Researcher: The target is the headpiece (HP) domain of human villin-like protein. Its site is a mostly helical surface with adjoining loops, mixing aromatic and charged side chains.

The target sequence is: ATINGGLRREQLMHQAVEDLPEGVDPARREFYLSDSDFQDIFGKSKEEFYSMATWRQRQEKKQLGFF

The starting antibody Fv is: VH: EVQLVESGGGLVQPGGSLRLSCAASGFTFSNAAMNWVRQAPGKGLEWVGEIESYKGEDTTHYAESVKGRFTISRDDSKNSLYLQMNSLKTEDTAVYYCARDHSNIPGLSDAESGLGPWGQGTTVTVSS VL: DIVMTQTPLSLSVTPGQPASISCKSSQSLLDENGLNYLNWVLQKPGQSPQRLIYEASNRASGVPDRFSGSGSGTDFTLKISRVEAEDVGVYYCMQDWDYPTFGQGTKLEIK

Structure prediction before any mutation:
Amino acid sequence: ATINGGLRREQLMHQAVEDLPEGVDPARREFYLSDSDFQDIFGKSKEEFYSMATWRQRQEKKQLGFF
Amino acid sequence: EVQLVESGGGLVQPGGSLRLSCAASGFTFSNAAMNWVRQAPGKGLEWVGEIESYKGEDTTHYAESVKGRFTISRDDSKNSLYLQMNSLKTEDTAVYYCARDHSNIPGLSDAESGLGPWGQGTTVTVSS
Amino acid sequence: DIVMTQTPLSLSVTPGQPASISCKSSQSLLDENGLNYLNWVLQKPGQSPQRLIYEASNRASGVPDRFSGSGSGTDFTLKISRVEAEDVGVYYCMQDWDYPTFGQGTKLEIK
Repeated sequence: ATINGGLRREQLMHQAVEDLPEGVDPARREFYLSDSDFQDIFGKSKEEFYSMATWRQRQEKKQLGFF
Repeated sequence: EVQLVESGGGLVQPGGSLRLSCAASGFTFSNAAMNWVRQAPGKGLEWVGEIESYKGEDTTHYAESVKGRFTISRDDSKNSLYLQMNSLKTEDTAVYYCARDHSNIPGLSDAESGLGPWGQGTTVTVSS
Repeated sequence: DIVMTQTPLSLSVTPGQPASISCKSSQSLLDENGLNYLNWVLQKPGQSPQRLIYEASNRASGVPDRFSGSGSGTDFTLKISRVEAEDVGVYYCMQDWDYPTFGQGTKLEIK
């Protein structure tokens, strides 16, 4: 199940799982950001972020408070 | 089918060096974070380290027990992962596995995580 | 380091009977989404490890329904509803909240 990217960060951050837009995978909320919002928040592109080891991705999301 | 094949293990004296290789096939190696994990005789699994690559820049992380002595590298043109082990100690004796980070890559139909698949392992014995 | 502790370290089970393995972590593996970054891995005799469960309760592709994972925070359980001969091996829990660390392993045997 995929949704086109470009959901607003307010729809994704700090939302309970049941309040996420339909079709959003809660484990990868950041995937649904626009490319520009992703760059602004994470300081790197989606391509670079997802090339990182899973444990590193999780540490970055934790530090950013994204979820 | 994804395959990982380790090689280069052997007998080496304490203080010596050894270089392990892991040949990868069946997936896009350049996109994948890769790991080394070891298993001492009769013991459990221990993560050794990992390497990531993005636009020709490699990033590595190591377990504290091997930091400064082991170096992970990769050659994406050869689909190969390497572990250079220096200043070997008897406690480094183990079967060494390479494993792919089964990360959630955008565009995949299944969103899974964890380490796998794993290679068959190569045995390193550090002994006087 | 996040320390992972498994019990029991060895388990003998009659074929067809259930089995249960416990794993405790030294710190919570639960994120704000309610996801637990706990994996189960099986190493069959003479083989390399293989993935069983990720995120505490999700079966990896190809893993039979008789395997299930549960738990949250620091306490996790792997259950096999009906043990089969092919299930023998050593089971490890592994966390990937931070750089991976493994439990000591639980050897499952058929009696």

Modeller: Every structure and outcome here is predicted, and none rests on measurement. Numbering is sequential along each chain. Binder residues carry VH or VL, and unprefixed residues belong to the target.

Researcher: What does VH D101Q, in CDR-H3, do?

Modeller: Predicted affinity is about unchanged, so the start remains the working design. The aspartate rests against Ala53 and Thr54, hydrogen bonding to the latter's side chain and backbone. Glutamine keeps the Ala53 contact and the side-chain bond, suggesting that the charge is dispensable.

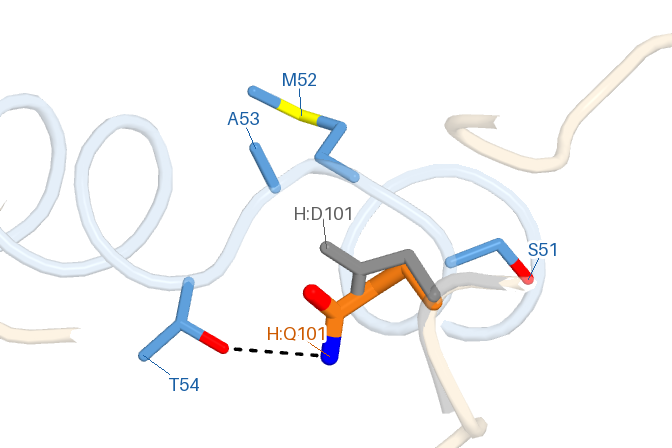
VH D101Q near Ser51, Met52, Ala53 and Thr54, with the old side chain gray, the new one orange and target residues blue. The close-ups each come from a single predicted structure, whose polar contacts are dashed; some don't hold up in repeat predictions, and the text doesn't count them.

Researcher: And VH A111W, in the same loop?

Modeller: It is predicted to stabilize the complex and is carried forward. Alanine has no steady contact, whereas tryptophan lies against Arg28, which VH Asn104 stops touching. An aromatic face suits arginine's flat, charged group, which may explain the gain.

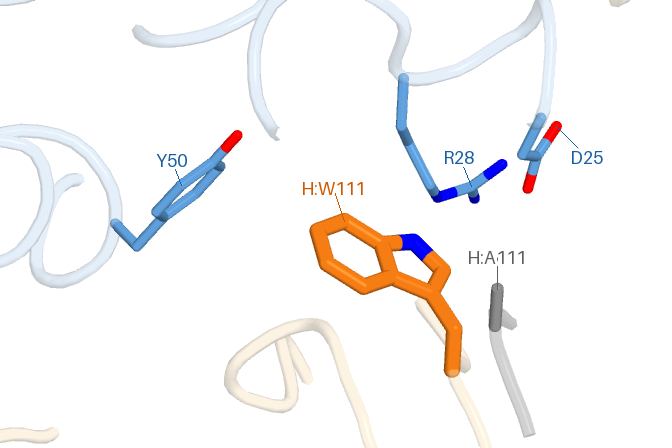
VH A111W with Asp25, Arg28 and Tyr50.

Researcher: What about VH W111S with VL E32D in CDR-L1 and VL Y99P in CDR-L3?

Modeller: Predicted affinity falls, and the variant is dropped. Serine gives up the tryptophan's Arg28 contact, although VH Asn104 gains a hydrogen bond there. The VL replacements still touch Phe67 and Trp55, respectively, but VL Asn33 loses Phe67. No single replacement can be blamed.

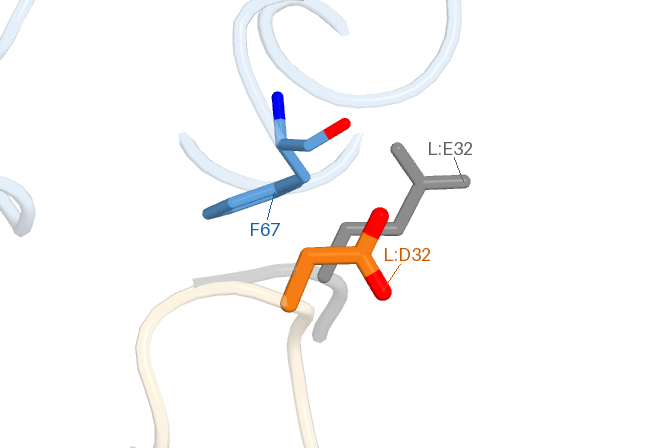
VL E32D beside Phe67.

Researcher: Suppose VH W111S and VL Y99P come with VH D101N instead.

Modeller: That combination is predicted to boost binding and becomes the working design. Asparagine keeps Ala53 but releases Thr54, serine again loses Arg28, and proline stays against Trp55. VH Ala33 shifts from Ala53 to Met52 and forms a backbone hydrogen bond with Ser51. The contrast with the previous variant points to VH Asn101, the retained VL Glu32, or both.

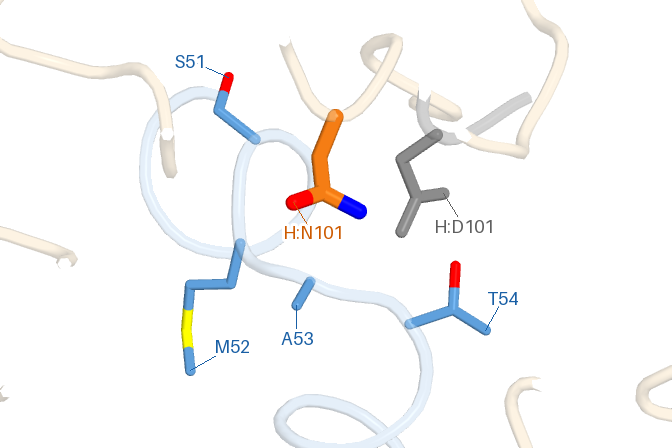
VH D101N with Ser51, Met52, Ala53 and Thr54.

Researcher: How do VH E50D and Y54Q fare in CDR-H2?

Modeller: Predicted binding holds level, and neither is kept. Aspartate hydrogen bonds to Trp55 where glutamate leaned against it. Glutamine retains the tyrosine's contact with Lys44 but loses Gly43 and Glu48, while VH Lys55 takes over the bond to the Gly43 backbone. These exchanges may cancel out.

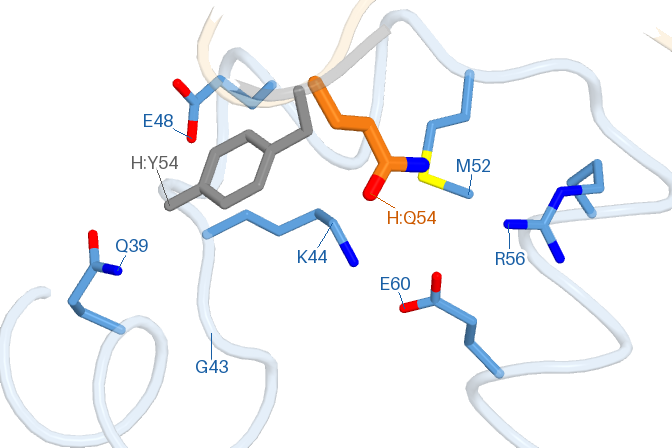
VH Y54Q with nearby target residues, including Gly43, Lys44 and Glu48.

Researcher: What follows from VL N33V in CDR-L1 and VL P100M in CDR-L3?

Modeller: Predicted affinity falls sharply, so both are discarded. In the working design, the asparagine touches Pro26 and Phe67 and hydrogen bonds to Arg29 and the Phe66 backbone, while the proline meets Trp55. The variant cannot be placed reliably on the target. Valine's side chain cannot form those bonds, and methionine might loosen its loop, but either explanation is an inference.

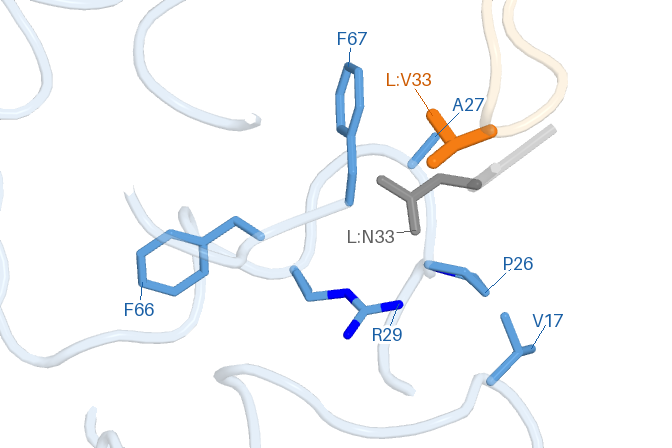
VL N33V with target residues including Pro26, Arg29, Phe66 and Phe67.

Researcher: And VH I105M in CDR-H3 with VL Y37D in CDR-L1?

Modeller: Predicted binding probably diminishes, and the working design stands. Methionine extends isoleucine's contacts with Glu47 and Tyr50 to Phe31 and Lys46. Aspartate trades tyrosine's packing against Thr54 and Arg58 for a salt bridge to Arg58. VH Ala33 also loses Ser51 and Met52, and VH Glu52 approaches the like-charged Glu60, possibly outweighing the gains.

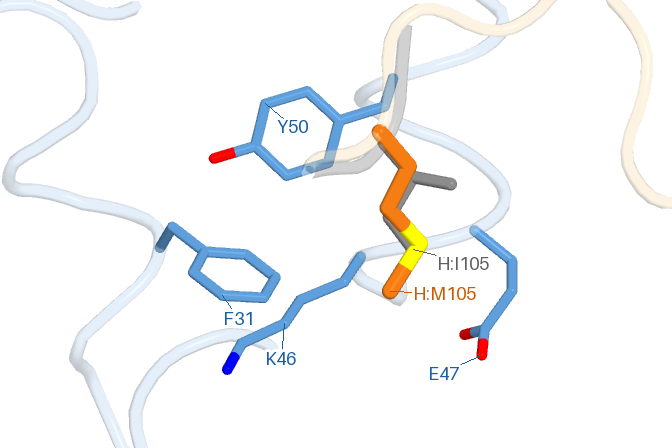
VH I105M with Phe31, Lys46, Glu47 and Tyr50.

Researcher: What about VH G107W in CDR-H3, VL L35Q in CDR-L1 and VL D98L in CDR-L3?

Modeller: Together they are predicted to destabilize the complex and are left behind. Tryptophan reaches Phe31, Lys46, Glu47 and Tyr50, where glycine has no lasting contact, and glutamine meets Ala27 more fully than leucine. However, VL Leu98 only grazes Trp55 and Gln59, forfeiting aspartate's salt bridge to Arg58, and VH Ala33 again loses Ser51 and Met52. The added packing apparently fails to compensate.

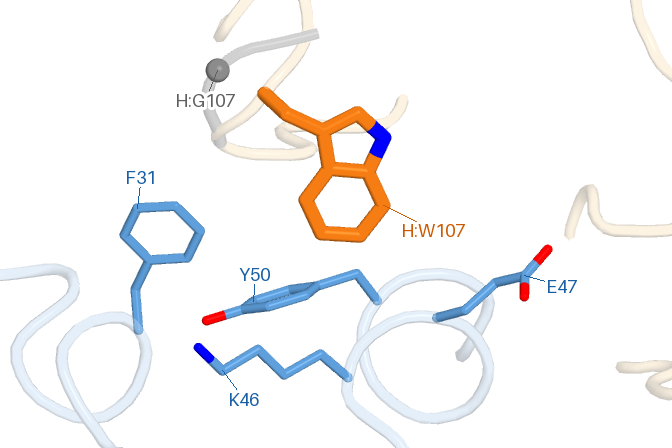
VH G107W with Phe31, Lys46, Glu47 and Tyr50.

Researcher: How about VH N31I in CDR-H1 with VH I105N?

Modeller: Predicted affinity rises, and both enter the working design. VH Ile31 settles against Glu47, Glu48 and Ser51, which asparagine only brushes. VH Asn105 keeps Tyr50 but lets go of Glu47, and VL Pro100 loses Trp55. Isoleucine may suit the glutamates' carbon stems, though its effect is not isolated.

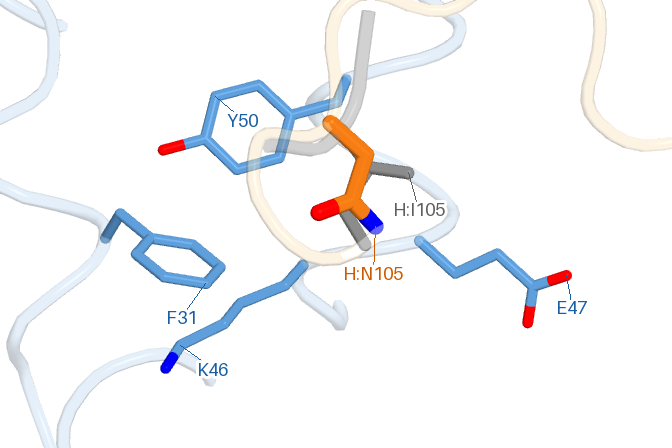
VH I105N with Phe31, Lys46, Glu47 and Tyr50.

Researcher: What happens with VH N104Y in CDR-H3, VL Y37E, and VL W97E in CDR-L3?

Modeller: They are predicted to diminish binding greatly, and none is retained. The existing asparagine hydrogen bonds to Gln57 and, backbone to backbone, to Tyr50. Both VL aromatics lie against Arg58, and the tyrosine also meets Thr54. No trustworthy bound arrangement emerges for the variant, so its contacts are unknown. Stripping the rings from around Arg58 is one plausible cause.

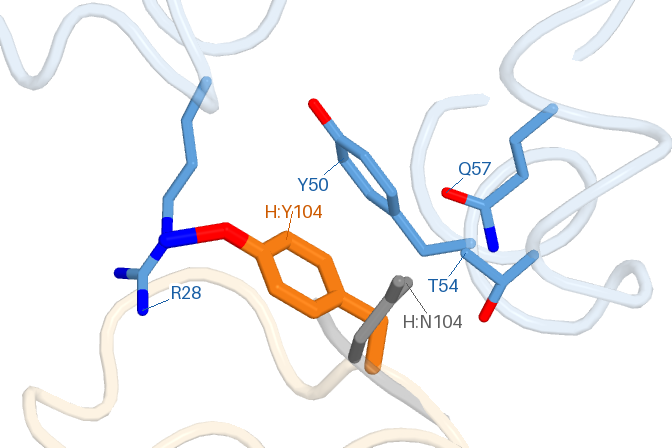
VH N104Y with Arg28, Tyr50, Thr54 and Gln57.

Researcher: And VH I31N, N101E and S111G together?

Modeller: This variant is predicted to destabilize the complex and is set aside. Asparagine merely skims the patch that isoleucine covers, and VH Tyr54 loses Gly43. Glutamate keeps Ala53 and adds hydrogen bonds to Thr54, while neither serine nor glycine steadily touches the target. The result fits a useful role for VH Ile31, although charge or loop flexibility could also matter.

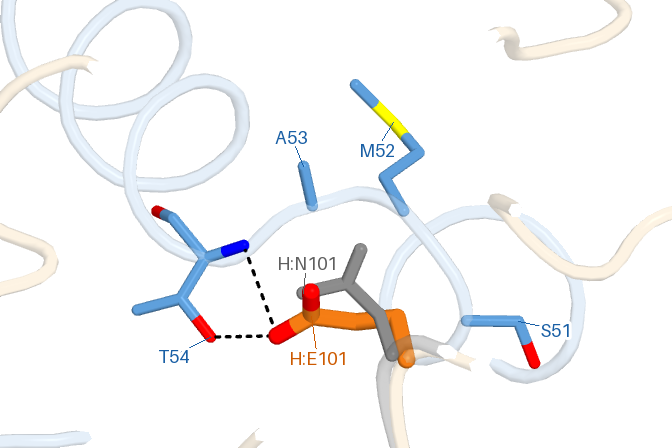
VH N101E with Ser51, Met52, Ala53 and Thr54.

Researcher: What do VH N105R and VL P99L do?

Modeller: They leave predicted affinity much the same and are not adopted. Arginine adds Phe31 to the Tyr50 contact, and leucine meets Trp55 as proline does. Elsewhere, VH Glu52 gains Met52 and a bond to the Ala53 backbone but loses its salt bridge to Arg56, perhaps an even trade.

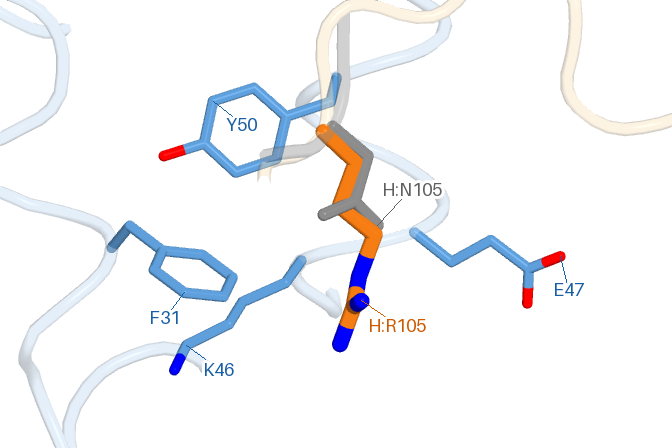
VH N105R, from the paired replacement, with Phe31, Lys46, Glu47 and Tyr50.

Researcher: And VH N105R alone?

Modeller: Again predicted binding hardly moves, so asparagine stays. Arginine touches Phe31 as well as Tyr50, VH Tyr54 gains a hydrogen bond to Gln39, and framework residue VH His61 loses Arg56. The longer reach brings no evident benefit.

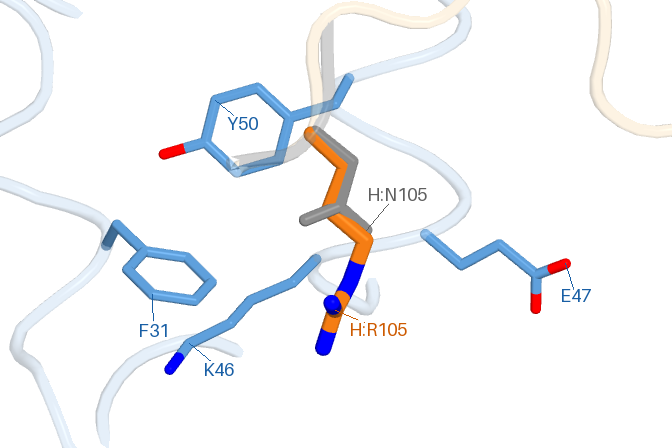
VH N105R alone with Phe31, Lys46, Glu47 and Tyr50.

Researcher: What about VH N101Q and N105Y with VL P99L?

Modeller: The complex is predicted to be about as stable, and the working design is unchanged. Glutamine adds hydrogen bonds to Thr54, tyrosine spreads beyond Tyr50 onto Phe31, Lys46 and Glu47, and leucine keeps Trp55. VL Asp98 loses its salt bridge to Arg58, which may offset those additions.

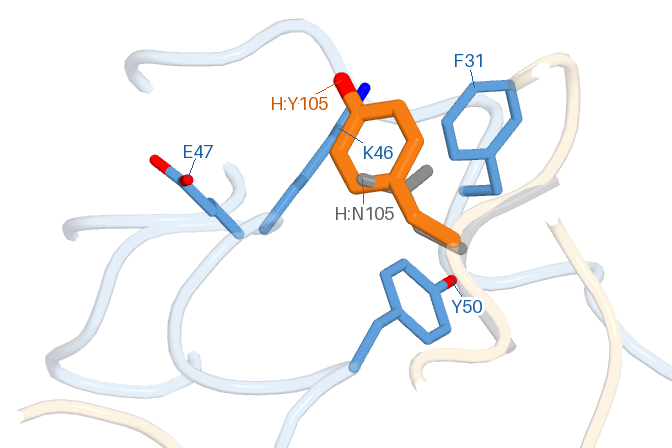
VH N105Y with Phe31, Lys46, Glu47 and Tyr50.

Researcher: Which design ranks best overall?

Modeller: The one carrying VH N31I, D101N, I105N and A111S with VL Y99P. Its predicted affinity is far above the start's, and its interface is modelled with confidence.

Its sequence is: VH: EVQLVESGGGLVQPGGSLRLSCAASGFTFSIAAMNWVRQAPGKGLEWVGEIESYKGEDTTHYAESVKGRFTISRDDSKNSLYLQMNSLKTEDTAVYYCARNHSNNPGLSDSESGLGPWGQGTTVTVSS VL: DIVMTQTPLSLSVTPGQPASISCKSSQSLLDENGLNYLNWVLQKPGQSPQRLIYEASNRASGVPDRFSGSGSGTDFTLKISRVEAEDVGVYYCMQDWDPPTFGQGTKLEIK

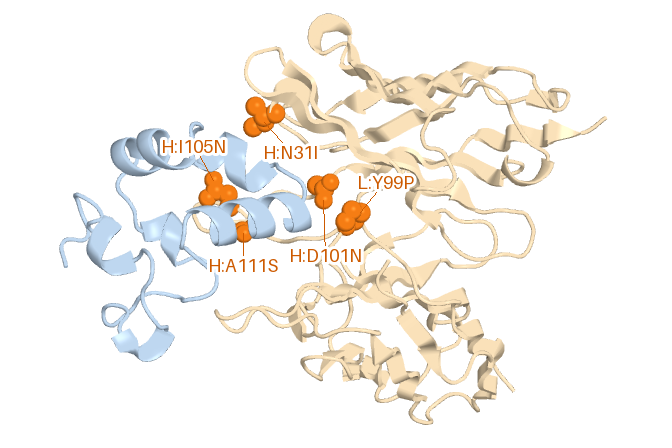
The whole final complex, with the target pale blue, the binder pale orange and side chains that differ from the start as orange spheres.

Researcher: So what does this target want from a binder?

Modeller: The predictions favor aromatics at VL 37 and 97 and an acid at VL 98 around Arg58, with hydrogen-bonding asparagines at VL 33 and VH 104. They also favor hydrophobic VH Ile31 against Glu47, Glu48 and Ser51, small VH Ala33 beside Ser51 and Met52, and a neutral amide at VH 101. Most of this evidence comes from combined replacements.

In the best model, VH Glu52, VL Glu32 and VL Glu55 pair with Arg56, Lys62 and Arg28, respectively. VH Glu50, VH His61 and VL Pro99 surround Trp55, and VH Pro106 covers Arg28, Phe31 and Tyr50.

VH 105 and VL 99 tolerate varied side chains. The predictions argue against combinations that remove VL Asn33 or the side chains around Arg58, and give no reason to pursue extra bulk near Phe31 or extra hydrogen bonds to Thr54 for their own sake.